# Mutating an antibody Fv against an Acinetobacter tRNA_anti-like family protein

The target is a tRNA_anti-like family protein from Acinetobacter, possibly a single domain of it: MIKKIILSLLLLQSTAIFAKTVQLDELYQRYSEADYSSLELAEYNTEVDFQAIVSALDENIEGGVLLEVAGLKDSTTALARVVPVDTAAAQFSQLQEGQKVHLKCTVEMASGSEYLSLGECAVK

The starting Fv, numbered sequentially along each chain: VH: QVQLQQSGPELVKPGVSVKISCKASGYTFTRYSMYWVKQRPGQGLEWIGWIFPINGKTKYNEKFKGKATLTADTSSSTASMQLSSLTSEDSAVYFCARTLDGGADYWGQGTSVTVSS VL: DIVLTQSPASLAVSLGQRATISCRASESVTAGTEKAVNWYQQKPGQPPKLLIYRASSLLSGIPARFSGSGSRTDFTLTINPVEADDVATYYCQQVLKLPLTFGSGTKLEIK

Structure prediction before any mutation:
Amino acid sequence: MIKKIILSLLLLQSTAIFAKTVQLDELYQRYSEADYSSLELAEYNTEVDFQAIVSALDENIEGGVLLEVAGLKDSTTALARVVPVDTAAAQFSQLQEGQKVHLKCTVEMASGSEYLSLGECAVK
Amino acid sequence: QVQLQQSGPELVKPGVSVKISCKASGYTFTRYSMYWVKQRPGQGLEWIGWIFPINGKTKYNEKFKGKATLTADTSSSTASMQLSSLTSEDSAVYFCARTLDGGADYWGQGTSVTVSS
Amino acid sequence: DIVLTQSPASLAVSLGQRATISCRASESVTAGTEKAVNWYQQKPGQPPKLLIYRASSLLSGIPARFSGSGSRTDFTLTINPVEADDVATYYCQQVLKLPLTFGSGTKLEIK
């Protein structure tokens, strides 16, 4: 009886959360209109699913993998900085500038930055 | 190696303007925002604003609107700050700093501005 | 504007001992799980140097004797053990809301 109750609660929790599909250009537009605060976005601290163009492969402040990405409307302007989940870091290191990618990320806090901050990212 | 080289000290009279330059090297200039910070002697640090060099977008601390103007020249990898209508309150050391992910990880050496009557 | 109050304003610590520096924000600088506080070290005649970002993440190349902790309004920088090279002024910074603001500073000296 106890095992069935615990399993039901876990299933209910896991079925309530799916990544929202967004267009990165539209998400960024709302971010910029919210005076560059991701806290005003409904997507803040949730997973989003989107397509993007790789603009650069860099390092974050901790020396880990950082990817800069543009939206599909203007591939010359980076809109977001993305950090992979640990298990995807090697895959992200192999991406190249100009490559189109499909990503699932968590919308993280961005403050005083023109770029969205997207973390815990995986390639779909 | 990332370096931010600022222009030299300025000693000026009240009412004039000065322009402080910050030349970046060792990284892709257009991929990082640039913060500017004021430090008066014996006082803390004040954020002036930031600029993204690739598109020239800026954001200012309201306190510095009308005082500071931020620009960037991508062909020379140089960010600049103009301070207008100087008063003794503007006497300070001014820093440029590269930002990544909310932190200012590389700083220029600072530019001393002294406004004397 | 978010005001950051550091305490103490000045601190004298013996070599090899622990130094603890507090930063209190006038409103929460935590959003979800993210803690929007950075710590800088500044030696006389030098620019600030970033030590810790997002409250507890140590930058590459910074000695492990520096650590940060805290949440919401209360944050701490700990230096353990204190070495002679640590004589400096330490600043916290919040990056949650514009304008970005810095703490008042804490001067660390060796006894």

All structures and binding effects described here were predicted by computation, and none was measured.

## Design 1: heavy-chain Arg31→Tyr and light-chain Leu59→Tyr

These mutations were predicted to diminish binding sharply relative to the starting Fv, the first incumbent. Arg31 had formed a salt bridge with target Glu68, lain against target Ala56 and hydrogen-bonded to target Ser55 and Arg81. Leu59 had rested on target Ile61. The mutant could not be placed reliably on the target. Tyrosine cannot form a salt bridge, which may have mattered, but the mutations were never separated.

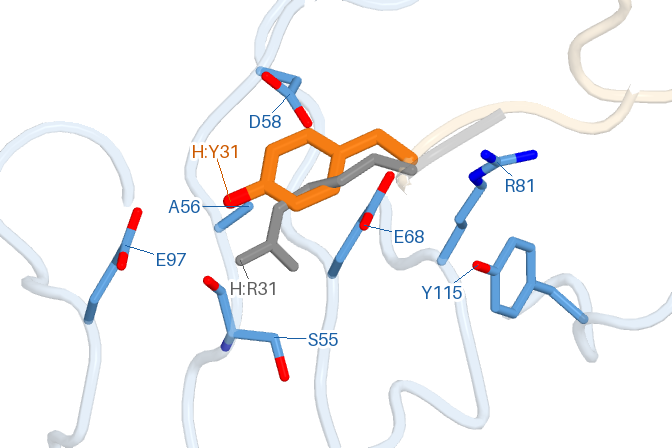
Heavy-chain Arg31→Tyr, overlaid on the earlier pose near target Ser55, Glu68 and Arg81, with the old side chain gray, the new one orange and target residues blue. Throughout, dashed lines are the polar contacts of just the one model drawn; a bond that most other predictions lack is treated as absent in the text.

## Design 2: heavy-chain Leu100→Glu and light-chain Ala31→Ile

This design scored below the incumbent. Leu100 had sat against target Asn60, Ile61 and Arg81. Ala31 had touched target Leu39 and Tyr44, with its backbone hydrogen-bonded to the latter. No trustworthy pose emerged, so charge in a partly hydrophobic site and extra bulk beside target Tyr44 both remained possible causes.

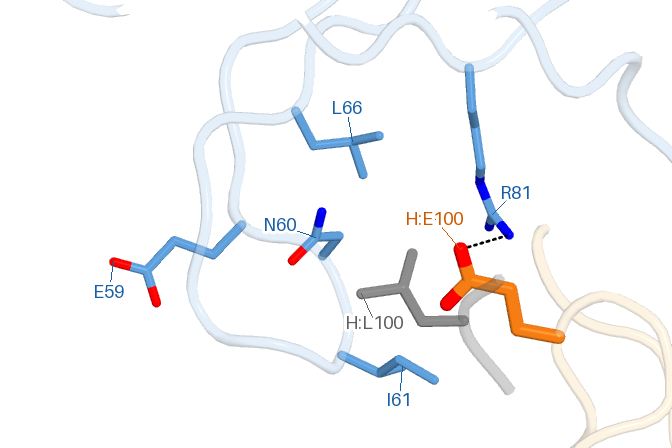
Heavy-chain Leu100→Glu near target Asn60, Ile61 and Arg81.

## Design 3: heavy-chain Ser33→Gly

Predicted binding was reduced by Ser33→Gly. The serine had no consistent contact with the target and the mutant's pose was uncertain, so contacts did not explain the result. Glycine may have made CDR-H1 too flexible.

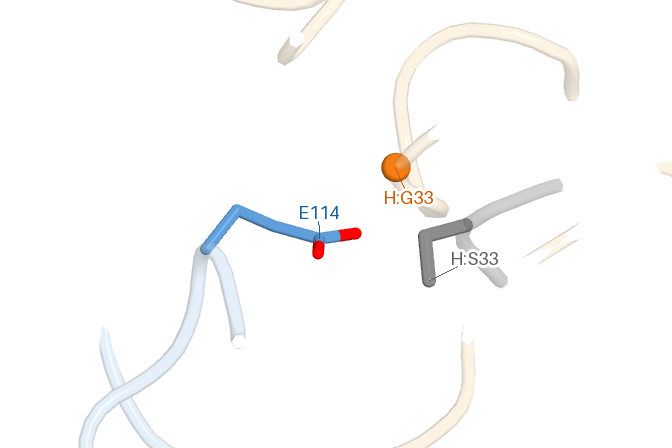
Heavy-chain Ser33→Gly near target Glu114.

## Design 4: heavy-chain Ile54→Arg and Lys57→Met

Together, these CDR-H2 mutations were predicted to boost binding greatly, and the design became the incumbent. Ile54 had only grazed target Thr76, whereas the longer arginine hydrogen-bonded to the backbone of target Ala78. Met57 traded the lysine's hydrogen bond to target Tyr36 for packing against that residue, a natural role for a flexible nonpolar side chain.

Elsewhere, heavy-chain Arg31 gained a salt bridge with target Asp58, and light-chain Glu34 gained a hydrogen bond to target Tyr44. Either mutation, or both, could have driven the improvement.

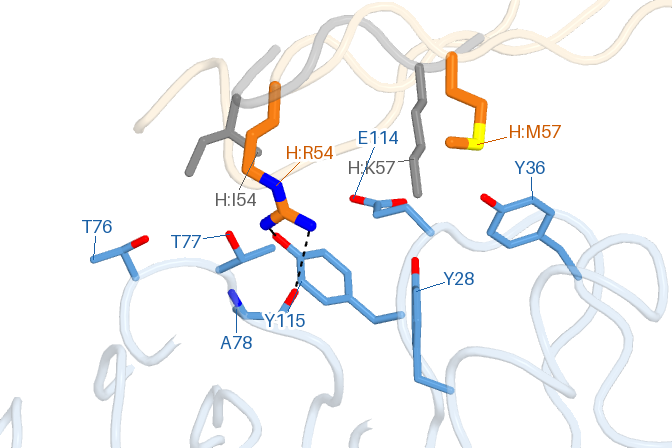
Heavy-chain Ile54→Arg and Lys57→Met near target Tyr36, Thr76, Ala78 and Glu114.

## Design 5: heavy-chain Phe52→His and light-chain Glu34→Leu

The pair scored far below the new incumbent. Phe52 had nestled against target Tyr36, Ser113 and Glu114. Glu34 had lain along target Glu108 and Met109, hydrogen-bonding to target Tyr44 and the Met109 backbone. The mutant had no dependable pose. Histidine is smaller and more polar than phenylalanine, and leucine's side chain cannot hydrogen-bond, so either site could have suffered.

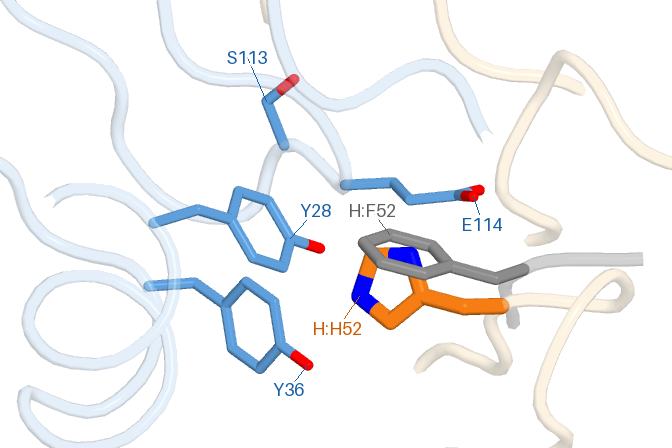
Heavy-chain Phe52→His near target Tyr36, Ser113 and Glu114.

## Design 6: heavy-chain Phe52→Asp

On its own, Phe52→Asp was predicted to diminish binding severely. Again the complex could not be modelled with confidence. Aspartate removed the ring that had covered target Tyr36, Ser113 and Glu114, and would have put a negative charge near that glutamate. The site probably needed a broad nonpolar surface.

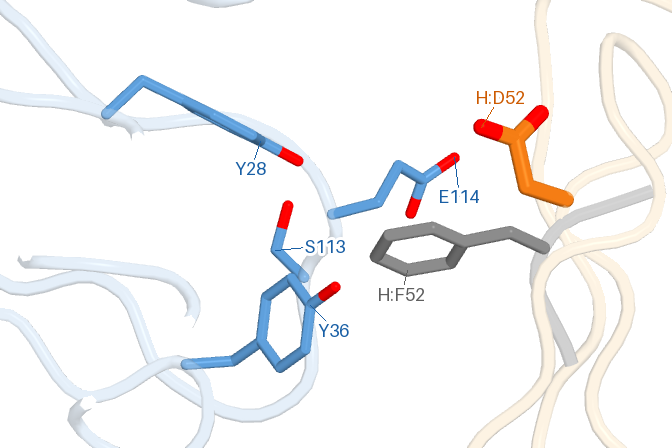
Heavy-chain Phe52→Asp near target Tyr36, Ser113 and Glu114.

## Design 7: heavy-chain Leu100→Asp and light-chain Arg54→Asp

With these two aspartates, predicted binding was reduced. Asp100 formed a salt bridge with target Arg81 but gave up the leucine's packing on target Asn60, Ile61 and Arg81. Light-chain Arg54 had leaned on target Met109, while its replacement made no lasting contact. Hydrogen bonds to target Asp58 and Glu62 also disappeared. The new salt bridge apparently did not repay the combined losses.

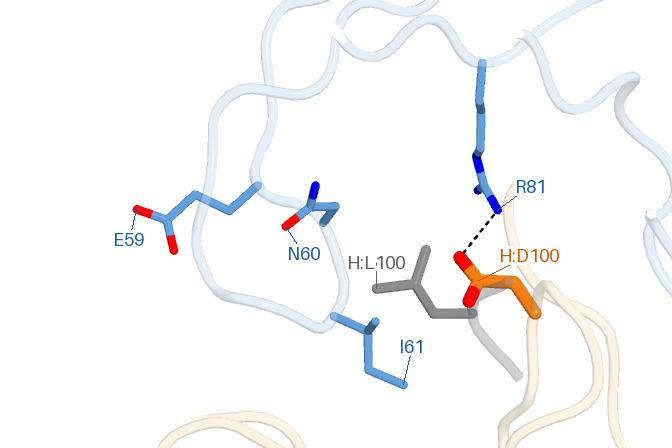
Heavy-chain Leu100→Asp near target Asn60, Ile61 and Arg81.

## Design 8: light-chain Glu34→Arg and Arg54→Val

This combination scored well below the incumbent, by a large margin. Glu34 had sat close to the like charge of target Glu108, so arginine might have seemed a better partner. However, Arg34 formed no salt bridge and only rested on target Met109, losing the hydrogen bonds to target Tyr44 and the Met109 backbone. Val54 no longer reached target Met109. Either loss could have outweighed any relief from repulsion.

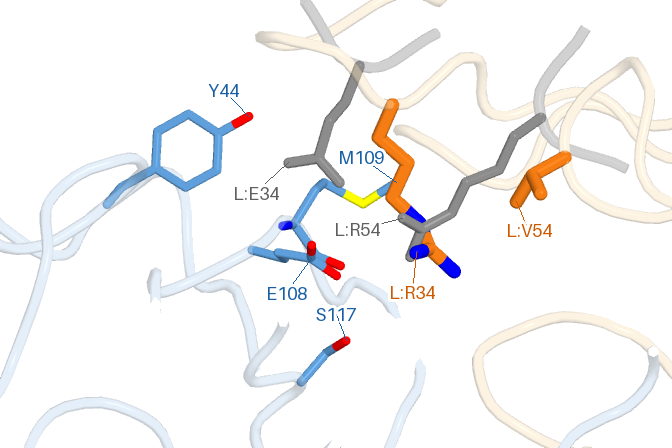
Light-chain Glu34→Arg and Arg54→Val near target Tyr44, Glu108 and Met109.

## Design 9: heavy-chain Leu100→Tyr

Predicted binding was greatly improved by Leu100→Tyr, which was carried forward with heavy-chain Arg54 and Met57 as the incumbent. Tyrosine touched the same target residues as leucine had: Asn60, Ile61 and Arg81. Its flat ring and polar tip plausibly suited this mixed surface better, since aromatic rings can lie against both aliphatic and arginine side chains.

CDR-H2 also gained contacts. Phe52 reached target Gly112, Arg54 met target Glu114, and Asn55 hydrogen-bonded to target Tyr36. The design improved even though heavy-chain Arg31 and Tyr32 lost their polar links to target Asp58.

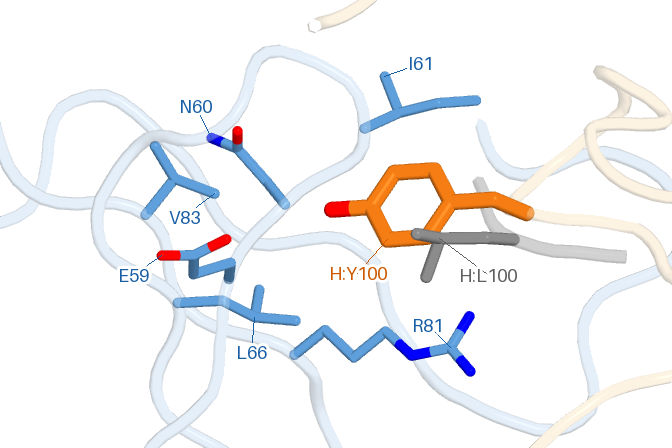
Heavy-chain Leu100→Tyr near target Asn60, Ile61, Leu66 and Arg81.

## Design 10: heavy-chain Lys59→Tyr and Tyr100→Phe

These mutations were predicted to diminish binding considerably. Tyr59 merely lay against target Asp35, where lysine had made a salt bridge. Phe100 kept the tyrosine's neighbors and added target Leu66, while heavy-chain Ser33 and Trp50 lost contact with target Gly112. The missing salt bridge was a plausible cause, but its effect could not be separated from that of removing the Tyr100 hydroxyl.

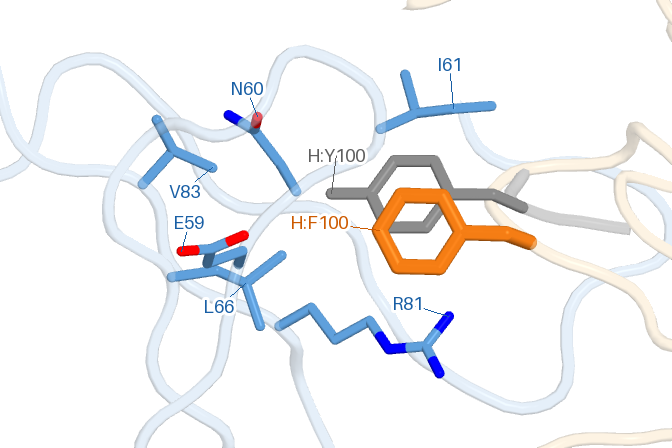
Heavy-chain Tyr100→Phe near target Asn60, Ile61, Leu66 and Arg81.

## Design 11: heavy-chain Thr99→Ser and Asp101→Asn

Predicted binding was essentially unchanged by this pair, and the incumbent stayed. Position 99 only brushed the target around Gly112 with either side chain. Asn101 preserved the aspartate's packing on target Ala110 and its hydrogen bond to the target Ser111 backbone. It also added hydrogen bonds to target Ser117 and the Met109 backbone, with no net benefit. The negative charge at position 101 therefore seemed dispensable, at least alongside Ser99.

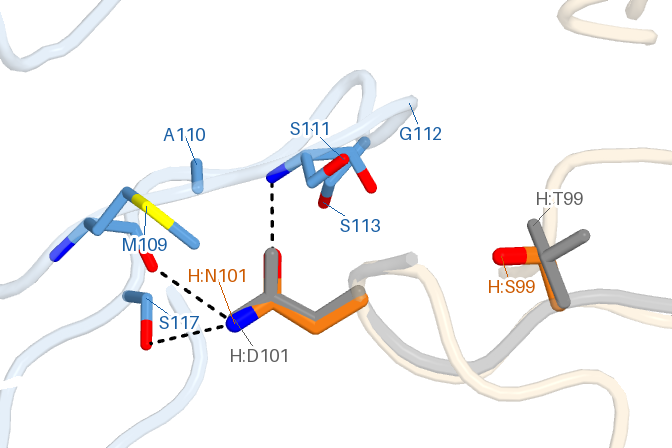
Heavy-chain Asp101→Asn and Thr99→Ser near target Met109, Ala110, Ser111 and Ser117.

## Design 12: heavy-chain Asn55→Tyr

The Asn55→Tyr design scored far below the incumbent. Asparagine had hydrogen-bonded to target Tyr36, whereas tyrosine settled against target Thr77 instead. Next door, heavy-chain Arg54 lost both its hydrogen bond to target Ala78 and its packing on target Glu114. The bulky ring probably disturbed the fit of the CDR-H2 tip.

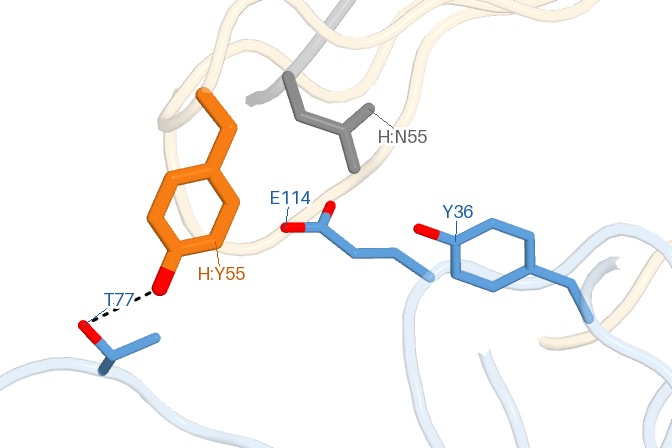
Heavy-chain Asn55→Tyr near target Tyr36, Thr77 and Glu114.

## Design 13: heavy-chain Tyr32→Ile and Phe52→Asp

Replacing both rings was predicted to diminish binding drastically. Tyr32 had rested on target Arg81, and Phe52 on target Tyr36 and the Gly112–Glu114 stretch. The mutant's position on the target was unresolved. Because Phe52→Asp alone had already caused a large drop, this design revealed little about Tyr32.

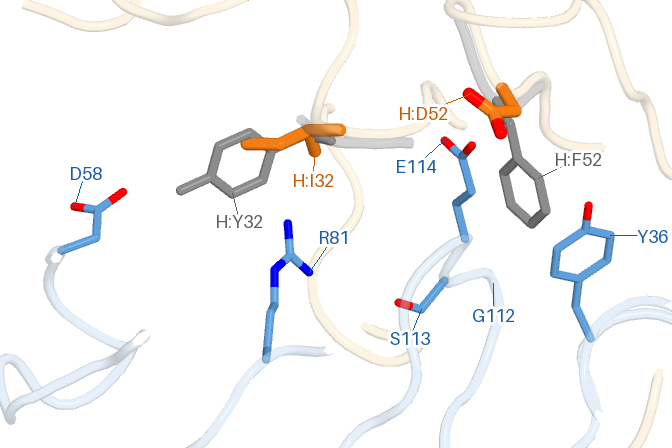
Heavy-chain Phe52→Asp and Tyr32→Ile, overlaid on the earlier pose near target Tyr36, Arg81 and Glu114.

## Design 14: heavy-chain Asp101→Leu

Asp101→Leu left predicted binding much reduced. Leucine lost the aspartate's contact with target Ala110 and its hydrogen bond to the target Ser111 backbone, and only skimmed target Ser117. A new salt bridge between light-chain Arg54 and target Glu108 did not compensate. Since asparagine had been tolerated here and leucine is similar in size, hydrogen bonding was probably what the site required.

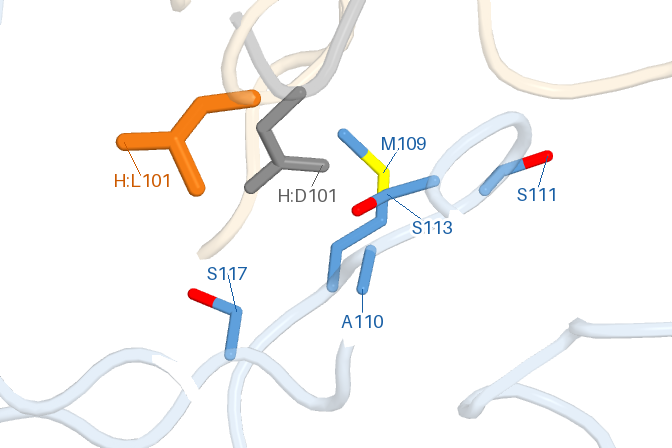
Heavy-chain Asp101→Leu near target Ala110, Ser111 and Ser117.

## Design 15: light-chain Ala31→Val

This small enlargement scored far below the incumbent. Local contacts did not account for it, since valine kept the packing and backbone hydrogen bond with target Tyr44 and added contact with target Leu39. Farther away, heavy-chain Phe52 lost target Tyr36 and Gly112, and heavy-chain Ser33 switched its hydrogen bond from target Gly112 to Glu114. The branched side chain may have nudged the whole Fv, which would also fit the drop seen in the design containing Ile31.

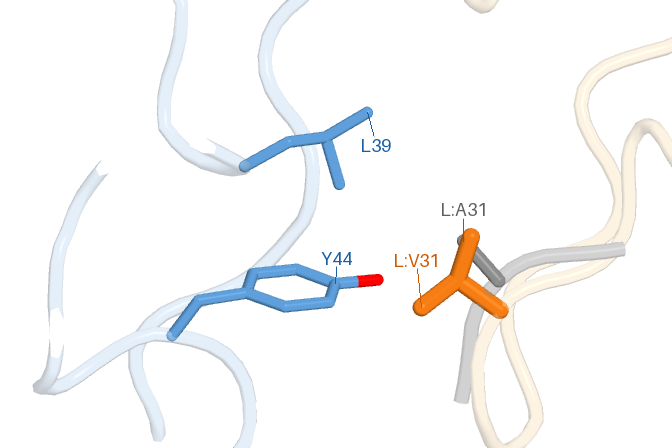
Light-chain Ala31→Val near target Leu39 and Tyr44.

## Design 16: light-chain Glu34→Leu

Tested alone, Glu34→Leu was predicted to diminish binding. Leucine still lay on target Met109 but lost the hydrogen bonds to that residue's backbone and to target Tyr44. Light-chain Ala36 also slipped off target Met109. As in the Arg34 design, the glutamate's hydrogen bonds appeared to be worth more than escaping the like charge of target Glu108.

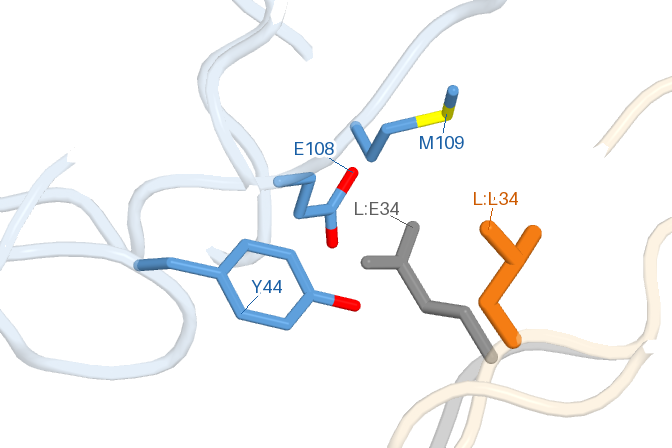
Light-chain Glu34→Leu near target Tyr44, Glu108 and Met109.

## The final sequence

Design 9 was the best overall, carrying heavy-chain Ile54→Arg, Lys57→Met and Leu100→Tyr. Its predicted binding was greatly improved over the starting Fv, and its interface was modelled with confidence.

Final Fv: VH: QVQLQQSGPELVKPGVSVKISCKASGYTFTRYSMYWVKQRPGQGLEWIGWIFPRNGMTKYNEKFKGKATLTADTSSSTASMQLSSLTSEDSAVYFCARTYDGGADYWGQGTSVTVSS VL: DIVLTQSPASLAVSLGQRATISCRASESVTAGTEKAVNWYQQKPGQPPKLLIYRASSLLSGIPARFSGSGSRTDFTLTINPVEADDVATYYCQQVLKLPLTFGSGTKLEIK

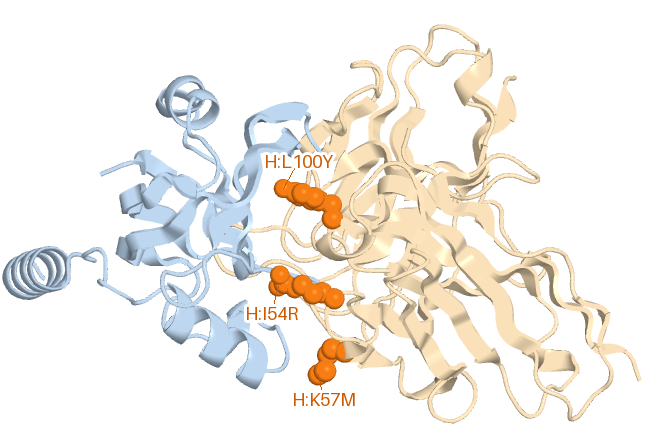
The whole final complex, with the target pale blue, the Fv pale orange and the side chains that differ from the start as orange spheres.

## What the predictions favored for this target

On the heavy chain, the predictions favored aromatic rings at two sites: Tyr100 against target Asn60, Ile61 and Arg81, and Phe52 against target Tyr36 and Gly112–Glu114. Arg54 and Met57 were favored as a pair. In the final model, the arginine reached the target Ala78 backbone and formed a salt bridge with target Glu114, while the methionine lay on target Tyr36.

Compact polar side chains suited heavy-chain position 55, with Asn beside target Tyr36, and position 101, with Asp or probably Asn beside target Ser111. Heavy-chain Ser33 was preferred to glycine. Heavy-chain Arg31 and Lys59, paired with target Glu68 and Asp35, also looked worth keeping, although each was changed only alongside another mutation.

On the light chain, the predictions favored a small Ala31 against target Tyr44, and a hydrogen-bonding Glu34 between target Tyr44 and Met109. More tentatively, they favored the long Arg54 against target Met109.

The clearest things to avoid were aspartate at heavy-chain 52, extra bulk at heavy-chain 55 or light-chain 31, and leucine in place of the hydrogen-bonding residues at heavy-chain 101 or light-chain 34. Designs that matched a nearby target charge, with an acid at heavy-chain 100 or arginine at light-chain 34, also scored lower, though always with a second mutation present.